The target is a NIPSNAP family protein from Actinomycetes.

Target sequence: MSVFEYRHYELAPGKQELTRRYVRECSEPNMARHGFRMTGPWEVIAGTTNSLHYLLEWEDFDARERAWQDFYADPDYRKDRARIMADGELALRANVAFWRPMPDPVPSPH

Starting minibinder sequence: GPQAERQSILEQRTAAPVENLEQHLAQFAGTTSPETRRGVRSLIRDTLQALRDTFERFVASGLPGDEARALVEESNARYGPLL

Folding the sequences together gives this model.
């Protein structure tokens, strides 16, 4: 059964351009090697701005756990991150939620 | 002084993950759904790992290790029984 992982990062002030570079040069290439299925990423043009959003799809929670563990342990990811994030944090907060497709309603008795 | 300023920076960098952790713990306590508990357990684990990573980076930037260790131990004592 599919599990969806919604990720929303509230960015630190002035970090939007560095975040774009981090996503294109670090996150996306390393996620591709580890089989992440991403939709997005998106920025907000109106509403709660200075933020980054994306969606990941997993077969189940165990697949999600293994993929993230392997991703964070990968020396290539660690090298790419260190190169790009020389100073400071990109995000003030990461907000994460797990979603499922909305199930059908329970039939109403007549 | 300089140590007080470094402590304030550490508190700023950890405030949001601590707030998230408290929200996840409340959700865990407030549900019997196995699916919700499984997902919240993943969120708690990730947030604790993010706190550990923040402390490690902070130590690497020159804060004495015993202060960073104390913060990790405090977080562990407060939240560890739920994992």

All structures and binding effects here are computed estimates that await experimental testing.

## Trial 1: Position 49

Problem: Is the binder replacement Q49->H a help, a hindrance, or neither?

Solution: Neither, by prediction, so the start remains the current lead. Neither side chain at this helix 2 position steadily touches the target, although binder D53 gains a salt bridge to target R81.

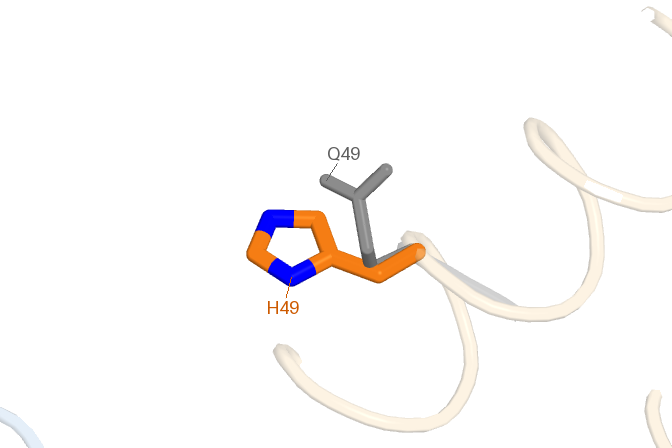
Q49->H, with the old side chain gray and the new orange; target residues, blue in other close-ups, are too distant to draw. Here and below, any dashes link polar atoms that lie close in one sampled model; the description keeps to bonds found in a majority of the models.

## Trial 2: Along helix 1

Problem: What do R13->Q, Q23->R and L25->G do to binding?

Solution: They greatly strengthen predicted binding, giving a new current lead. R13 had no steady partner, whereas Q13 hydrogen-bonds to the target's A91 backbone and rests against L92. Binder I9 and Q12 gain packing against target A12 and L92, respectively. R23 lands near the like-charged target R93, and position 25 stays out of contact. Q13 is a plausible contributor, but it is not tested alone.

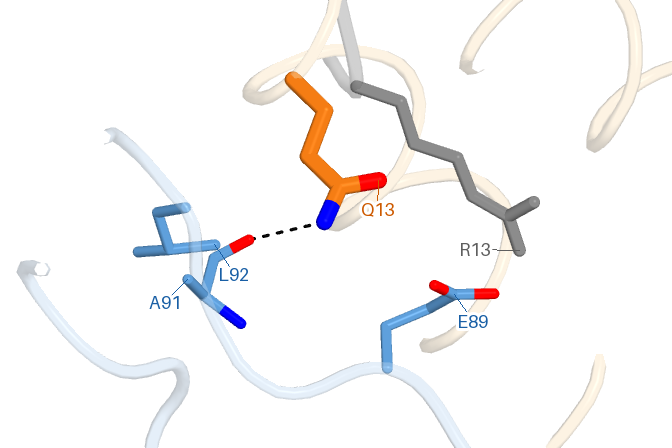
R13->Q beside target E89, A91 and L92.

## Trial 3: Positions 13, 38 and 57

Problem: My budget covers only improvements. Does combining Q13->V, R38->Y and R57->K qualify?

Solution: It doesn't; predicted binding falls sharply, and the binder cannot be placed reliably. Valine cannot supply Q13's hydrogen bond, tyrosine lacks R38's charge for target D62, and lysine reshapes the partner of target E89. Any of these could matter.

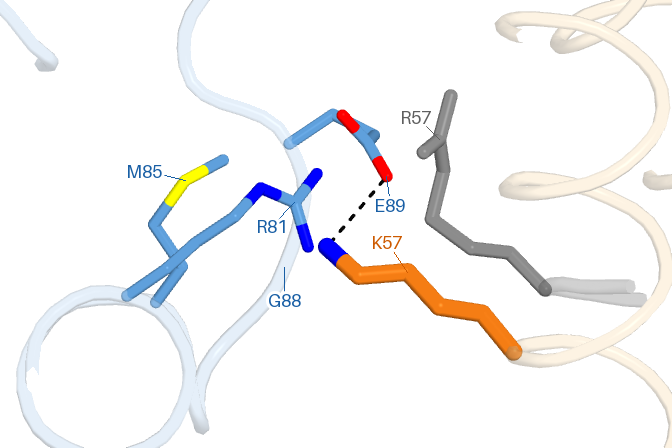
R57->K with target R81, M85, G88 and E89.

## Trial 4: Position 46

Problem: Which binds more tightly, the D46->W variant or the current lead?

Solution: The current lead, as modelled. On helix 2, D46 forms a salt bridge with target R64, despite the nearby acidic target residues E5 and E65. Tryptophan instead lies against target A94 and V96, which apparently does not repay the lost charge pair.

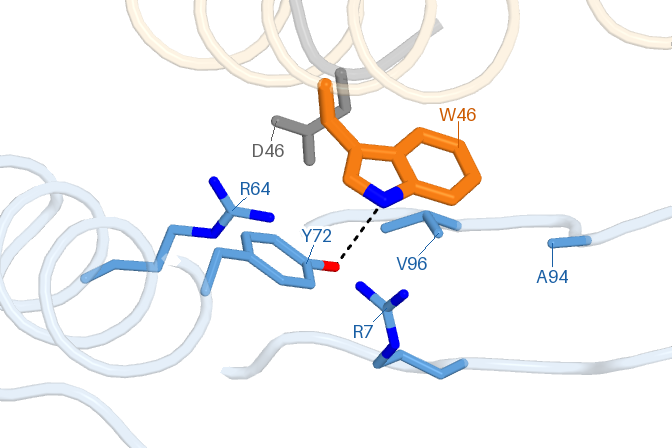
D46->W among target R7, R64, Y72, A94 and V96.

## Trial 5: Positions 9, 13 and 20

Problem: What is the verdict on I9->R, Q13->F and N20->K together?

Solution: A large predicted hindrance. Position 9 loses its packing against target A12, E89 and L92, and position 13 also disengages. K20 keeps the hydrogen bond to target A94's backbone but loses the one to R93. Binder Q12 and A16 lose contact too, suggesting that much of helix 1 loosens.

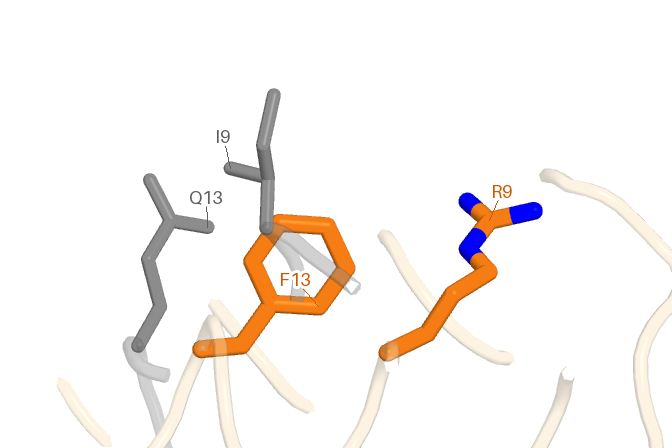
Q13->F and I9->R, with the old binder overlaid on the new pose and no target residue near enough to draw.

## Trial 6: Position 38

Problem: What does R38->M do to binding?

Solution: It greatly weakens predicted binding. Methionine still touches target F61 but cannot form a salt bridge with D62. Binder I9, Q12 and Q13 also lose contacts, so this helix 2 charge pair may help seat both helices.

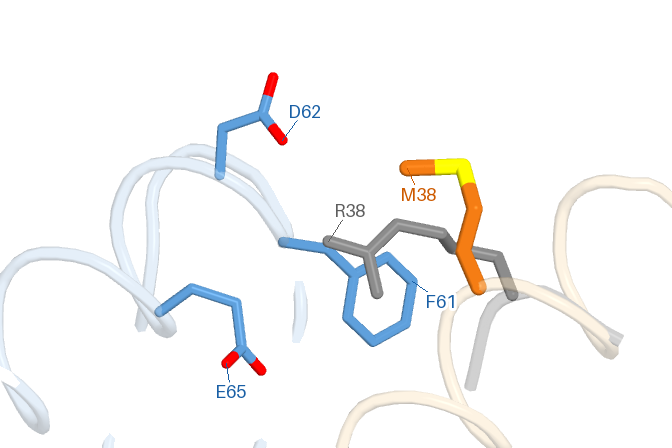
R38->M near target F61, D62 and E65.

## Trial 7: Position 45

Problem: Does R45->M earn a place in a budget reserved for improvements?

Solution: No; computed binding drops steeply. The salt bridge from helix 2 to target E65 becomes mere packing, and the same helix 1 contacts disappear. This acidic patch seems to need positive charge as well as reach.

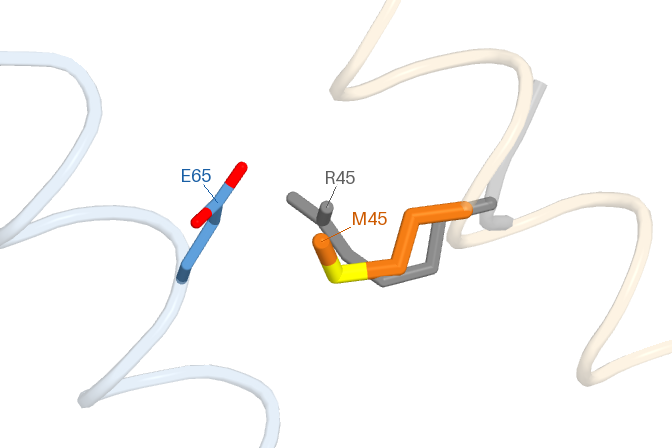
R45->M beside target E65.

## Trial 8: Positions 6, 12 and 16

Problem: Which holds tighter, the current lead or a variant with R6->Y, Q12->L and A16->E?

Solution: The current lead, by a wide predicted margin. Y6 loses the salt bridge to target E89, and position 12 leaves target L92. E16 adds a hydrogen bond to target A94's backbone, but binder N20 loses its own bond there, and I9 and Q13 shed contacts.

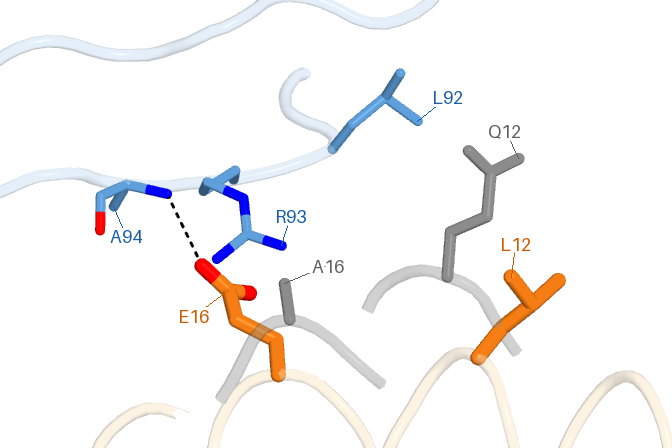
A16->E and Q12->L with target L92, R93 and A94.

## Trial 9: Position 20

Problem: Does N20->R help, hinder, or do neither?

Solution: It hinders predicted binding. Arginine keeps the bond to target A94's backbone but not to R93, which binder A16 and E19 also release. Despite new contacts earlier in helix 1, a long positive side chain seems poorly suited beside the target's arginine.

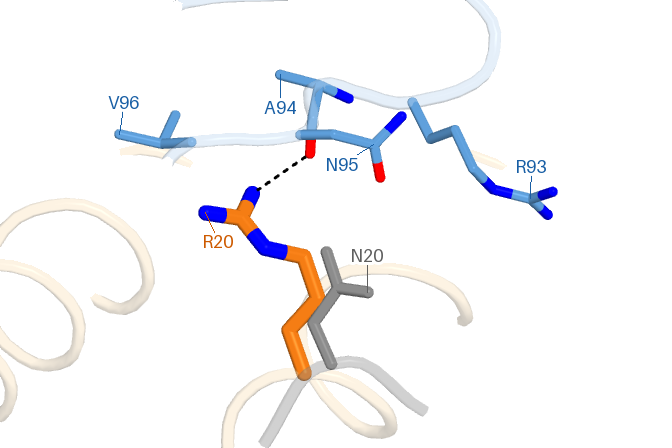
N20->R alongside target R93, A94, N95 and V96.

## Trial 10: Position 49 again

Problem: What does Q49->H do on the current lead?

Solution: It strengthens predicted binding and is carried forward. Unlike glutamine, the histidine ring settles against target Y72. Binder E5 also pairs with target K15, and binder R6 hydrogen-bonds to the target backbone at M85 and A86. This replacement was neutral in trial 1, so its value appears to depend on the helix 1 changes made since.

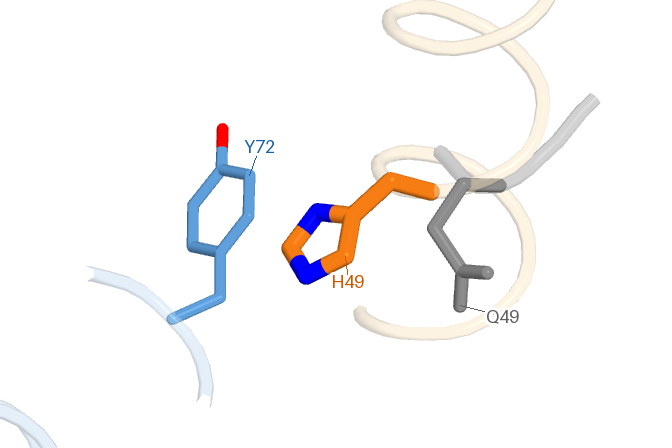
Q49->H next to target Y72.

## Trial 11: Position 17

Problem: If only improvements get funded, does P17->S qualify?

Solution: It does; predicted binding rises, and S17 joins the current lead. Neither residue steadily touches the target, so contacts do not explain this. Removing a proline may let helix 1 form more regularly.

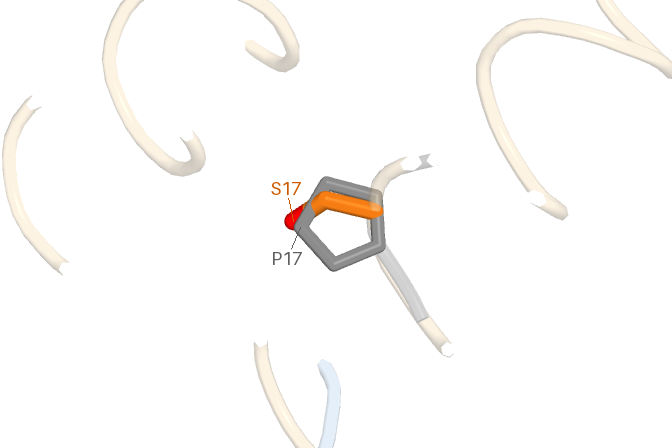
P17->S, with no target residue within drawing range.

## Trial 12: Position 42

Problem: Between the S42->K variant and the current lead, which binds more tightly?

Solution: The current lead is predicted to, by far. On helix 2, serine nestles against target F61 and F98 and hydrogen-bonds to E65. Lysine keeps that packing and forms a salt bridge with E65, so the contacts alone do not explain the loss. The site may simply favor a small residue.

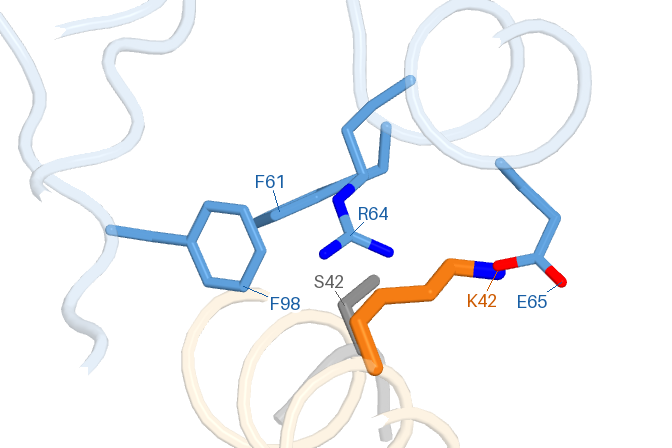
S42->K among target F61, R64, E65 and F98.

## Trial 13: Along helix 2

Problem: Are R38->I, L43->Y and H49->I together a help, a hindrance, or neither?

Solution: A predicted hindrance. I38 still touches target F61 but loses the bond to its backbone and the bridge to D62. Y43 gains a hydrogen bond to target V96's backbone while leaving F98, and I49 stays against target Y72. The individual costs cannot be separated.

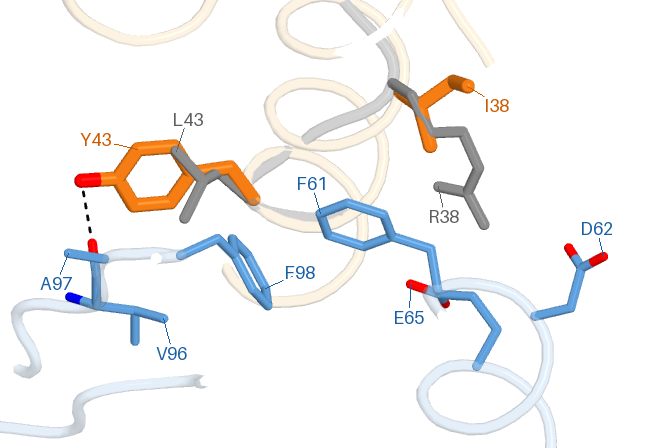
L43->Y and R38->I with target F61, D62, E65, V96, A97 and F98.

## Trial 14: Positions 23, 35 and 43

Problem: How do R23->P, E35->K and L43->E affect binding?

Solution: They severely weaken predicted binding, leaving no trustworthy bound arrangement. Proline may disturb helix 1, lysine reverses the charge that paired with target R100, and glutamate puts charge where leucine met the hydrophobic target residues V96 and F98.

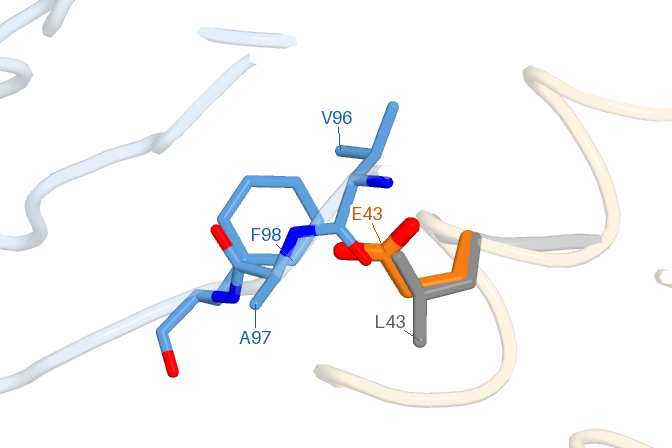
L43->E overlaid on the earlier design's pose, with target V96, A97 and F98.

## Trial 15: Position 23

Problem: Does R23->Q make the cut if I can only afford improvements?

Solution: It doesn't; predicted binding is flat, so R23 stays. Restoring glutamine removes a positive charge near target R93 and adds no contact. This suggests that R23 contributed little in trial 2.

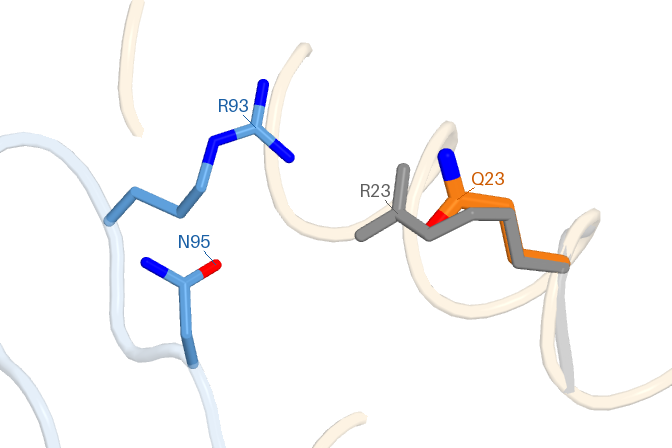
R23->Q near target R93 and N95.

## Trial 16: Positions 6, 13 and 35

Problem: Compare a variant carrying R6->L, Q13->Y and E35->W with the current lead: which binds more tightly?

Solution: The current lead, by prediction. Y13 spreads across target A91 through A94, and W35 touches target V3, F61 and R100. However, positions 6 and 13 lose their hydrogen bonds to the target backbone, and positions 6 and 35 their salt bridges. Broader packing apparently fails to compensate.

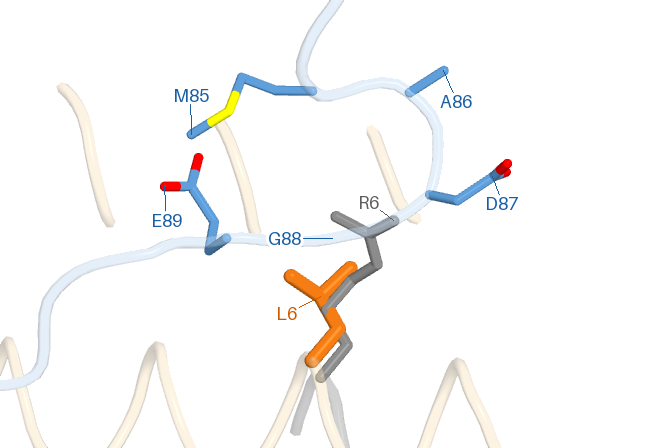
R6->L beside target M85 through E89.

## Trial 17: Position 64

Problem: What is the verdict on P64->G?

Solution: Neither a help nor a hindrance to predicted binding, so P64 stays. This binder loop position has no steady target contact with either residue.

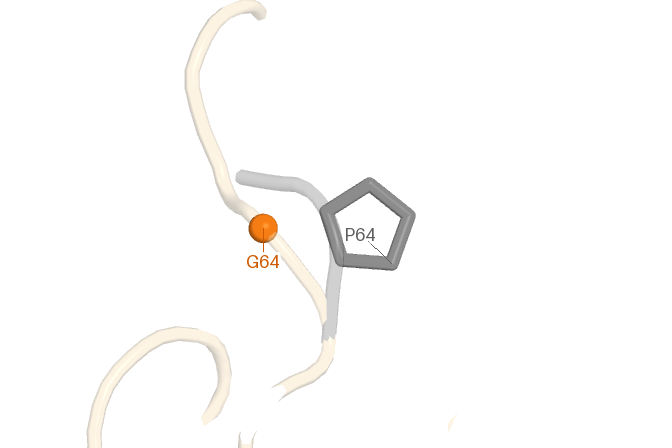
P64->G, with no target residue close enough to show.

## What the predictions favor

The best design carries R13->Q, P17->S, Q23->R, L25->G and Q49->H. It is predicted to bind far better than the start, through a confidently modelled interface.

Final sequence: GPQAERQSILEQQTAASVENLERHGAQFAGTTSPETRRGVRSLIRDTLHALRDTFERFVASGLPGDEARALVEESNARYGPLL

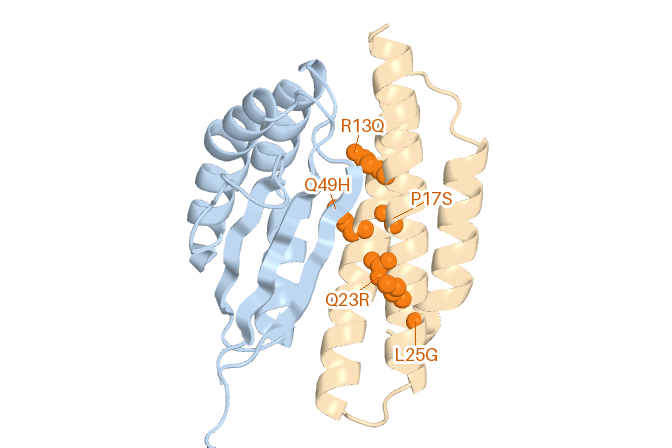
The final complex, with the target pale blue, the binder pale orange, and side chains that differ from the start as orange spheres.

On binder helix 1, the predictions favor side chains that hydrogen-bond to the target backbone: R6 to M85 and A86, Q13 to A91, and N20 to A94. Binder I9 and Q12 cover target L92, and serine is preferred over proline at 17.

On helix 2, they favor matched charges: binder R38, R45 and D46 against target D62, E65 and R64, respectively. Alongside these sit a small S42, a hydrophobic L43 against target V96 and F98, and the H49 ring against target Y72.

The predictions argue against trading those salt bridges for hydrophobic bulk, or placing long positive side chains at binder positions 20 and 42.